The target is a DUF4397 domain-containing protein from Bacteroidota, or possibly one domain of it: MKSVKASLFIGLMLFFFASCNKPDSGASEPYPKQVNITYRVSSTMTNSLGLITYDNETGGQSSVSNPALPYSKTITKTVDKYDIITLGYFVNPAQTVKLEIVVDNQVVKSQVYTVPNAAMSYTFQ

The starting design is a helical minibinder of 94 residues: DDEEDDEEDDEEDEEELRERLEPIVDEISSIFYALKDGIDNKESAYKIWVSLFRYTSKELKELPKKNDASPEEAQEMADYVEEKFFELRSFIQQ

Predicted complex (target, then binder):
């Protein structure tokens, strides 16, 4: 059997940041800072049974059973440098699921999965 | 020329950070693997797995702060934990 490496041509994405480079009104506030975090989950199926799991605003982990999809949850949280937030899902049956983490209206992480469950994290930098 | 070109690359600091995290990730992975025979409900297995993923990721947070890690190092360690736990998810799907 072979571990097939899909060729990821994302290395050419370096040129994209030059075209999206805004002149400067986006100065980041220093840490600690208050941010809006939106967790988004969507699927190729309309009937999605399972769990969504995410880091909440009090420092714990929250779960939503049998959420309506697409799902969106926005929290406001004060974060420090290197804080980590997580987002995960479990669905049955397996389906194509997209997870997104949005911070202050910018998608900071987005992944598409075809397995029954997965999770991802984002580290504040 | 007697230049002090001894710091050949900064990758040694990055590897040192990963080496310190790897035993933690491996131990937690072994705990999940050892428990798999008692897990016959996929939703329960997911709950345990995702909780361990979150816990391990939080331990990663302490390593970058303590070592004053660069943003790239912090992200690489988070990616390492995420990759290892993605591999473990296969036991949930058995």
């Amino acid at each position: 059997m072979k571990s097939v490496k899909a060729s990821l041509f994302i290395g050419l994405m370096l040129f994209f940041f030059a075209s999206c480079n805004k002149p400067d009104s986006g100065a980041s506030e220093p840490y600690p800072k208050q941010v809006n975090i939106t967790y988004r989950v969507s699927s190729t199926m309309t009937n999605s049974l399972g769990l969504i799991t995410y880091d909440n605003e009090t420092g714990g982990q929250s779960s939503v059973s049998n959420p309506a999809l697409p799902y969106s949850k926005t929290i406001t949280k004060t974060v420090d440098k290197y804080d980590i937030i997580t987002l995960g899902y479990f669905v049955n049956p397996a389906q194509t699921v997209k997870l997104e983490i949005v911070v202050d209206n910018q998608v900071v992480k987005s992944q598409v999965y075809t397995v029954p469950n997965a999770a991802m994290s984002y580290t504040f930098q | 020329d007697d230049e002090e070109d001894d710091e050949e690359d900064d990758e040694e600091d990055e590897e040192e950070l990963r080496e310190r995290l790897e035993p933690i990730v491996d131990e937690i992975s072994s705990i999940f693997y050892a428990l798999k025979d008692g897990i016959d409900n996929k939703e329960s297995a997911y709950k345990i797995w995702v909780s361990l993923f979150r816990y391990t990721s939080k331990e990663l947070k302490e390593l970058p702060k303590k070592n004053d890690a660069s943003p790239e190092e912090a992200q690489e360690m988070a990616d390492y934990v995420e990759e290892k736990f993605f591999e473990l998810r296969s036991f949930i799907q058995q």

The site consists mostly of β-strands. The binder's second helix lies across them, running from the target's Leu51 and Phe90 at one end, past Thr53 and Asp55, to Tyr82, Asp83 and Ile84 at the other. The binder's third helix meets the target's C-terminal stretch, from Lys109 to Gln125.

All structures and outcomes described here are computational predictions, and none comes from an assay. Each mutant is made from, and compared with, the current lead, which at first is the starting design.

## Mutant 1: position 61

Tyrosine in place of the binder's Lys61, in the second helix, probably makes no real difference to predicted affinity. The lysine rests against the target's Tyr82 and Asp83 and forms a salt bridge with the latter. The tyrosine gives up these contacts and lies against the target's Ile84. Either the new nonpolar contact compensates or the salt bridge is worth little, as is common for ion pairs exposed to water. The lead keeps lysine.

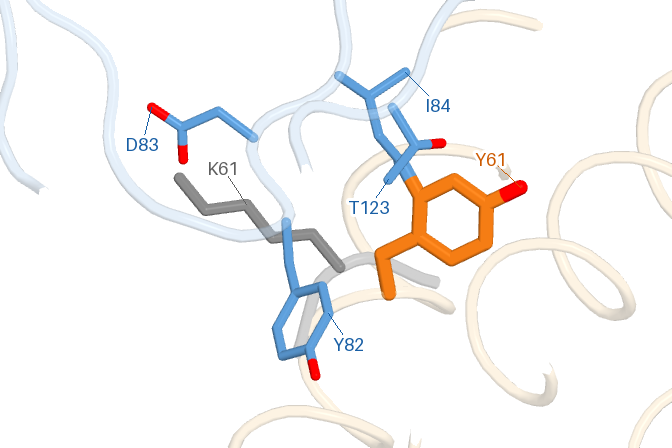
Tyrosine in place of Lys61 near the target's Tyr82, Asp83 and Ile84, with the old side chain gray, the new one orange and target residues blue. The close-ups each come from a single predicted structure, whose polar contacts are dashed; the text counts only contacts that most of the models share.

## Mutant 2: position 50

Calculations indicate that threonine in place of the binder's Val50 strongly disfavors complex formation. The valine, in the second helix, touches the target's Thr53, whereas the mutant cannot be placed on the target with any confidence. The two side chains are nearly the same shape, with a hydroxyl replacing a methyl. One possible inference is that this spot is too sheltered from water to suit a polar group. Valine stays.

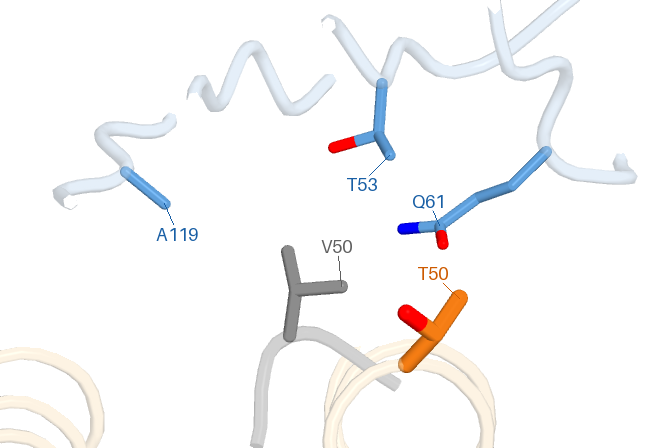
Threonine in place of Val50, with the target's Thr53, Gln61 and Ala119.

## Mutant 3: position 46

With glutamate in place of the binder's Tyr46, the complex is predicted to be far weaker. This second-helix tyrosine contacts the target's Leu51, Tyr89, Phe90 and Asn117, and hydrogen-bonds to Thr53 and the backbone of Gly88 and Tyr89. Glutamate retains only the contacts with Leu51 and Phe90. The binder shifts, and its neighboring Glu43 and Lys47 lose their hold on that patch. A carboxylate seems a poor substitute for a broad ring among these nonpolar groups, and the mutation is dropped.

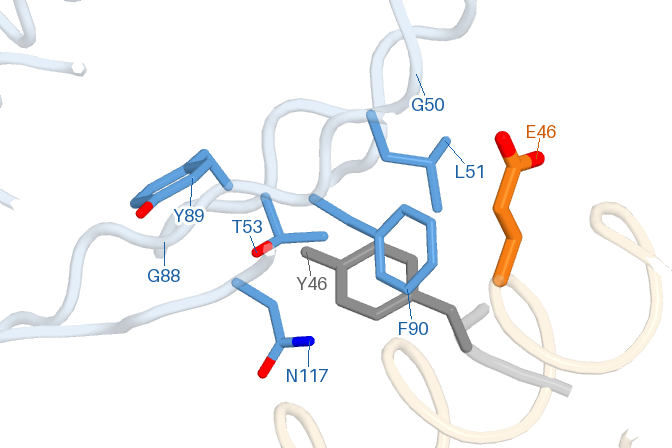
Glutamate in place of Tyr46, among the target's Leu51, Thr53, Tyr89, Phe90 and Asn117.

## Mutant 4: position 61

Arginine in place of the binder's Lys61 is expected to leave it binding much less tightly. The lysine's contacts with the target's Tyr82 and Asp83 give way to a model with no reliable binding arrangement. Arginine preserves the charge, and tyrosine is tolerated despite being large and neutral, so neither charge nor bulk alone accounts for this. The contacts offer no explanation, and lysine is retained.

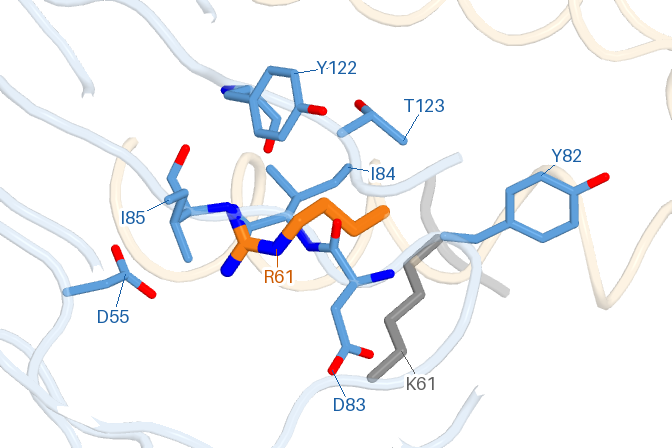
Arginine in place of Lys61, overlaid on the earlier design's pose near the target's Tyr82, Asp83 and Ile84.

## Mutant 5: position 42

Proline in place of the binder's Lys42 brings a predicted gain in affinity. Both residues lie against the target's Phe90. Elsewhere, the binder's Glu43 leaves the target's Leu51 and its Gln93 loses a hydrogen bond to the target's Asn117, so added contacts are not the cause. Proline is often well suited to the beginning of a helix, and here it may steady the second helix while offering Phe90 a compact nonpolar ring. This mutant becomes the current lead.

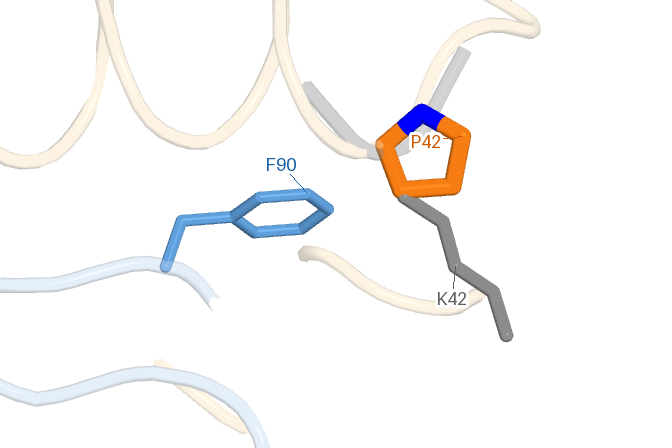
Proline in place of Lys42, beside the target's Phe90.

## Mutant 6: position 46

Phenylalanine in place of the binder's Tyr46 is computed to be about neutral toward complex formation. Removing the hydroxyl removes the hydrogen bonds to the target's Thr53 and to the backbone of Gly88 and Tyr89, and the binder's Val50 also loses touch with Thr53. The ring still sits among the target's Leu51, Gly88, Tyr89, Phe90 and Asn117. Taken with the glutamate mutant, this suggests that the ring supplies most of the residue's value. The lead keeps tyrosine.

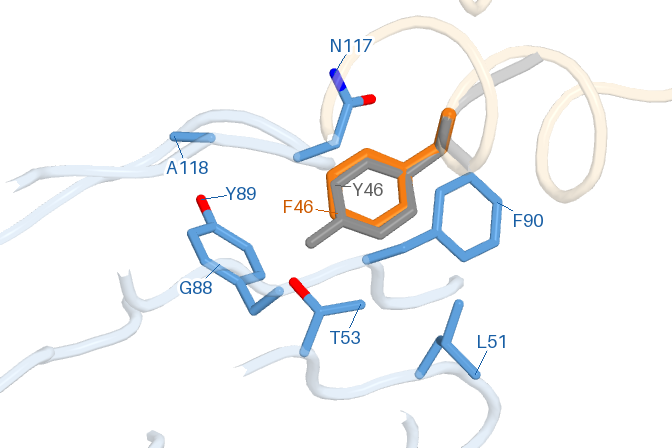
Phenylalanine in place of Tyr46, with the target's Leu51, Thr53, Gly88, Tyr89, Phe90 and Asn117.

## Mutant 7: position 92

With valine in place of the binder's Ile92, the modelled complex holds about as tightly as that of the current lead. Either side chain, at the end of the third helix, reaches the target's Asn117, so isoleucine's extra carbon appears dispensable. The binder's Glu43 and Gln93 recover their contacts with the target's Leu51 and Asn117, respectively, without evident benefit. The mutation is not carried forward.

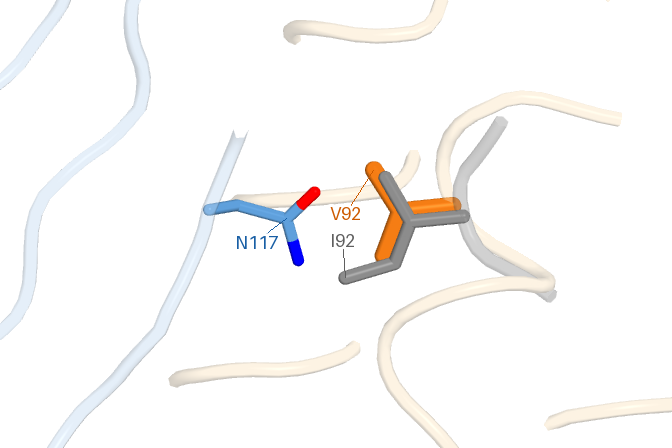
Valine in place of Ile92 beside the target's Asn117, with the old binder overlaid on the new pose.

## Mutant 8: position 49

Phenylalanine in place of the binder's Trp49 is predicted to loosen binding greatly. From the second helix, the tryptophan covers the target's Ala118 and Ala119, while phenylalanine makes no lasting contact. The binder shifts: its Arg54 leaves the target's Thr86, and its Lys58 loses a salt bridge to the target's Asp55 and a hydrogen bond to the backbone of Ile84. Alanines barely project from a strand, so it probably takes the large indole to reach them and keep the helix seated. Tryptophan stays.

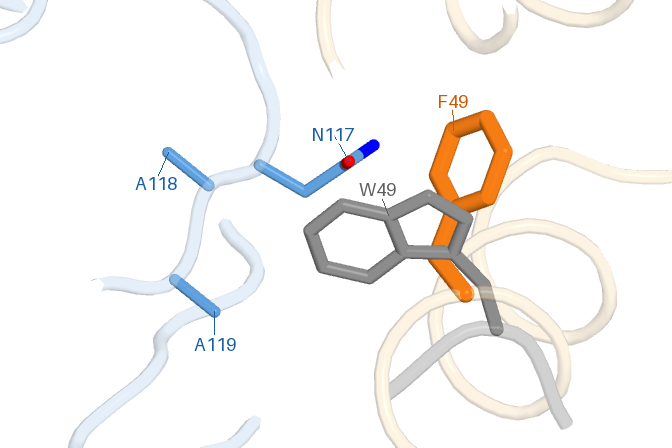
Phenylalanine in place of Trp49, opposite the target's Asn117, Ala118 and Ala119.

## Mutant 9: position 89

Glycine in place of the binder's Arg89, in the third helix, probably leaves predicted affinity much as it was. The arginine's contact with the target's Val115 disappears, and the glycine backbone forms a hydrogen bond with the target's Asn117. The binder's Glu43 also returns to the target's Leu51. Since the whole side chain can go, it seems to contribute little that cannot be made up. The lead is unchanged.

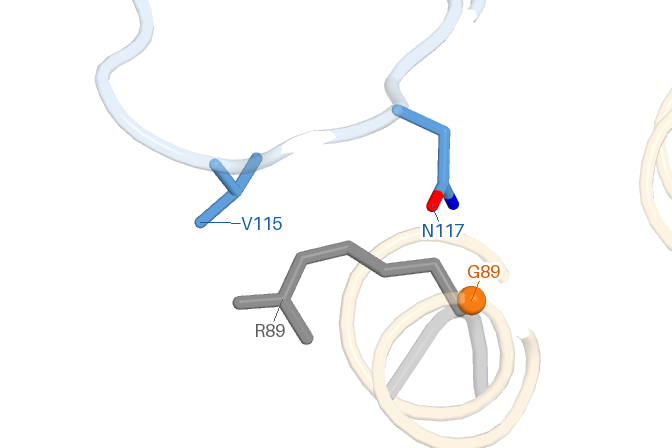
Glycine in place of Arg89, near the target's Val115 and Asn117.

## Mutant 10: position 64

Calculations indicate that leucine in place of the binder's Pro64 favors complex formation. In the current lead, this proline late in the second helix makes no consistent contact, whereas leucine reaches the target's Tyr82. The binder resettles, bringing its Leu60 against the target's Ile84, its Lys65 against Tyr82 and its Tyr46 against Gly88. In exchange, the binder's Ser51, Phe53 and Arg54 lose contacts with the target's Gln61, Ser121 and Gly60, respectively.

Leucine plausibly helps both by covering an aromatic ring and by restoring the backbone NH that proline denies the helix, though these effects cannot be separated. The mutant, carrying Pro42 and Leu64, becomes the current lead.

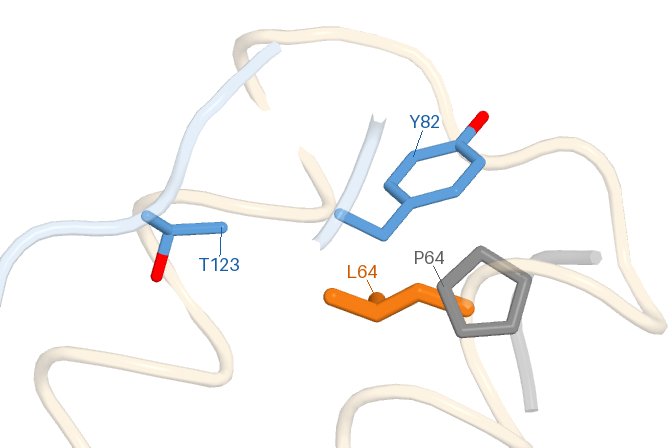
Leucine in place of Pro64 near the target's Tyr82 and Thr123, with the old binder overlaid on the new pose.

## Mutant 11: position 81

With lysine in place of the binder's Val81, the complex is predicted to be about as stable as before. Neither side chain at this third-helix position keeps in contact with the target. The pose moves, and the binder's Phe53 trades the target's Ala119 for Ser121. A charge that finds no partner on the target apparently offers nothing, and valine is retained.

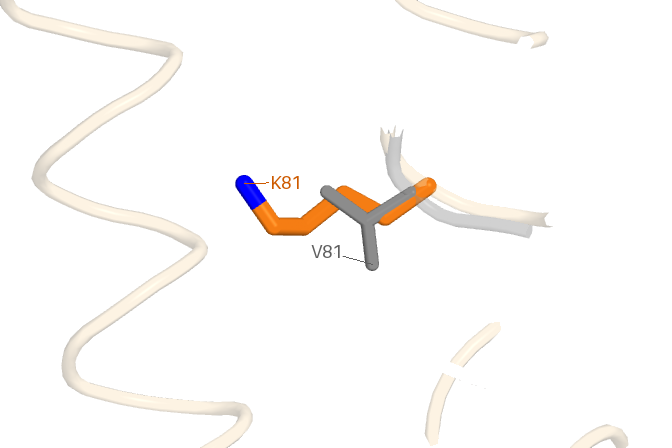
Lysine in place of Val81, with no target residue close enough to be drawn.

## Mutant 12: position 50

Glutamate in place of the binder's Val50 is expected to leave it binding far more weakly. In the current lead, valine only grazes the target's Thr53, Gln61, Thr86 and Ala119. Glutamate contacts Gln61 and hydrogen-bonds to its backbone, but the binder is displaced. New polar links form, including a salt bridge from the binder's Lys65 to the target's Asp80, while the binder's Pro42 and Glu43 leave the target's Phe90 and its Tyr46 leaves Leu51.

These links evidently fail to repay the lost packing. As with threonine, the result suggests that the position needs a nonpolar side chain, however light its contacts. The mutation is dropped.

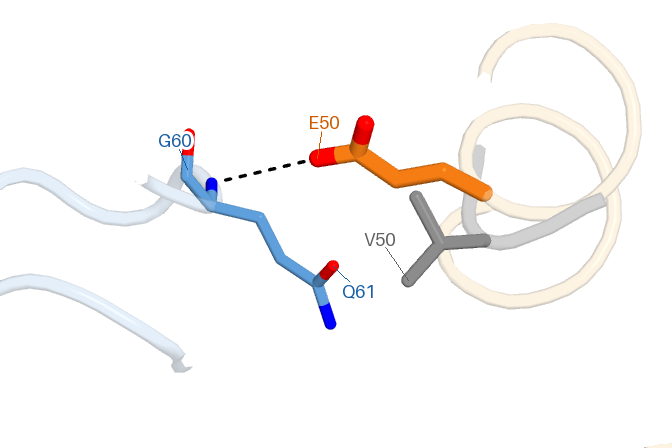
Glutamate in place of Val50 near the target's Gly60 and Gln61, with the old binder overlaid on the new pose.

## Mutant 13: position 47

Leucine in place of the binder's Lys47, in the second helix, yields no real change in predicted affinity. Both residues lie against the target's Leu51, and the only contact lost is a distant one between the binder's Ala69 and the target's Tyr82. The hydrocarbon stem of lysine probably already provides what leucine offers. Lysine stays.

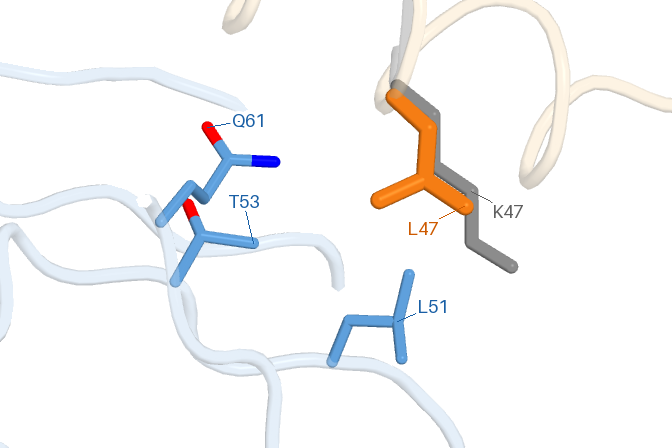
Leucine in place of Lys47, with the target's Leu51, Thr53 and Gln61.

## Mutant 14: position 46

Phenylalanine in place of the binder's Tyr46, now alongside Leu64, is computed to be roughly neutral. The ring keeps its place among the target's Leu51, Gly88, Tyr89, Phe90 and Asn117 but gives up the hydrogen bonds to Thr53 and the Tyr89 backbone. The binder's Ala69 also slips off the target's Tyr82. The hydroxyl again appears optional, perhaps because its bonds only repay the cost of removing it from water. The lead keeps tyrosine.

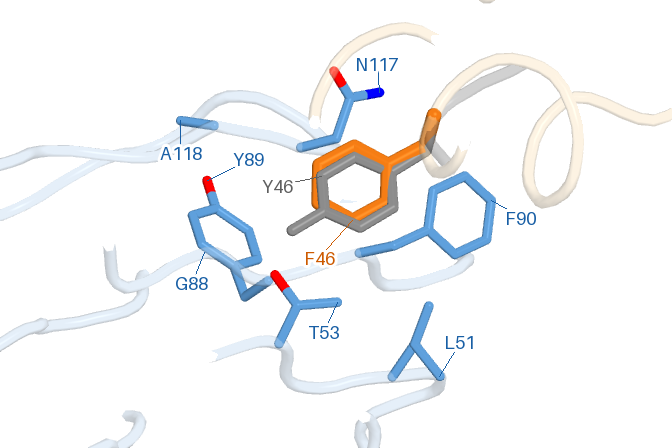
Phenylalanine in place of Tyr46, among the target's Leu51, Thr53, Gly88, Tyr89, Phe90 and Asn117.

## Mutant 15: position 74

With valine in place of the binder's Ala74, the modelled complex is about as tight as that of the current lead. From the third helix, alanine touches the target's Tyr82, and valine extends to Thr123 and Gln125 as well. Meanwhile, the binder's Asp68 loses its salt bridge with the target's Lys81. The gain and loss may cancel, or both may be minor. The mutation is not kept.

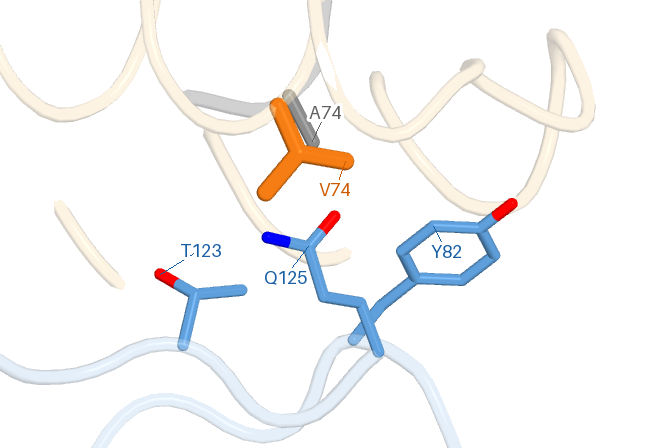
Valine in place of Ala74 near the target's Tyr82, Thr123 and Gln125, with the old binder overlaid on the new pose.

## Mutant 16: position 92

Valine in place of the binder's Ile92, now alongside Leu64, is expected to leave binding about as tight. Valine preserves the contact with the target's Asn117, and a shift in pose lets the binder's Gln93 and the backbone of its Arg89 hydrogen-bond to that residue. At the opposite end, the binder's Asp68 and Ala69 lose contacts with the target's Lys81 and Tyr82, respectively. The interface seems to be redistributed rather than strengthened, and isoleucine stays.

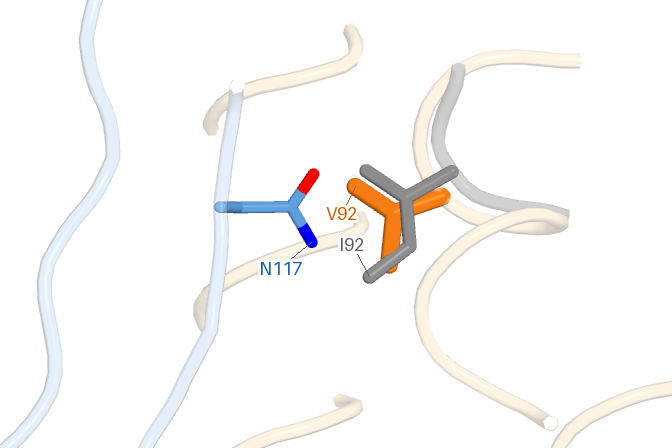
Valine in place of Ile92, beside the target's Asn117.

## What the target favors

The best design overall has proline in place of Lys42 and leucine in place of Pro64. It is predicted to bind far better than the starting design, with a confidently modelled interface.

Its sequence is: DDEEDDEEDDEEDEEELRERLEPIVDEISSIFYALKDGIDNPESAYKIWVSLFRYTSKELKELLKKNDASPEEAQEMADYVEEKFFELRSFIQQ

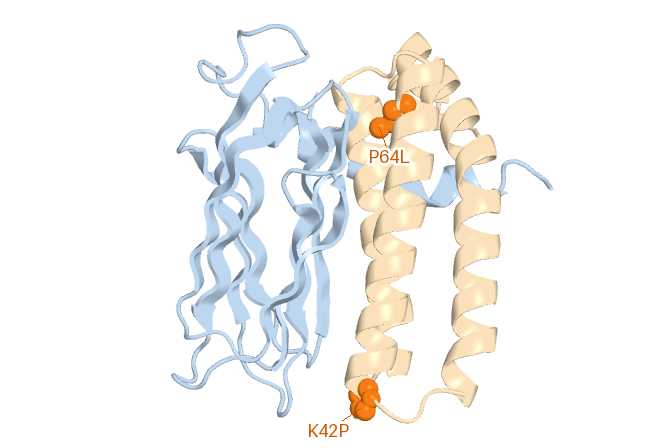
The whole final complex, with the target pale blue, the binder pale orange and the side chains of Pro42 and Leu64 as orange spheres.

The predictions favor a second helix that presents aromatic and nonpolar side chains to the target's strands. At its center, the binder needs an aromatic ring at 46, either tyrosine or phenylalanine, beside the target's Leu51 and Phe90. It also needs tryptophan at 49 over the target's Ala118 and Ala119, and valine is the best residue tried at 50. Toward the ends of the helix, the models prefer proline at 42 against the target's Phe90 and leucine at 64 against its Tyr82.

The binder's Phe53 lies on the target's Thr86, Ala119 and Met120, and its Phe86 on Tyr113, Val115 and Ala118. Its Arg54 and Glu82 form salt bridges with the target's Asp55 and Lys109, respectively. These positions are never mutated, so their importance is inferred from structure alone. Binder positions 47, 74, 81, 89 and 92 accept the substitutions tried without predicted gain, and 61 accepts lysine or tyrosine.

The predictions argue against glutamate at binder position 46, a smaller ring at 49, polar or charged side chains at 50, and arginine at 61. Close chemical resemblance is no guarantee of a safe substitution here, and extra hydrogen bonds or salt bridges appear to be a poor trade for well-seated nonpolar packing.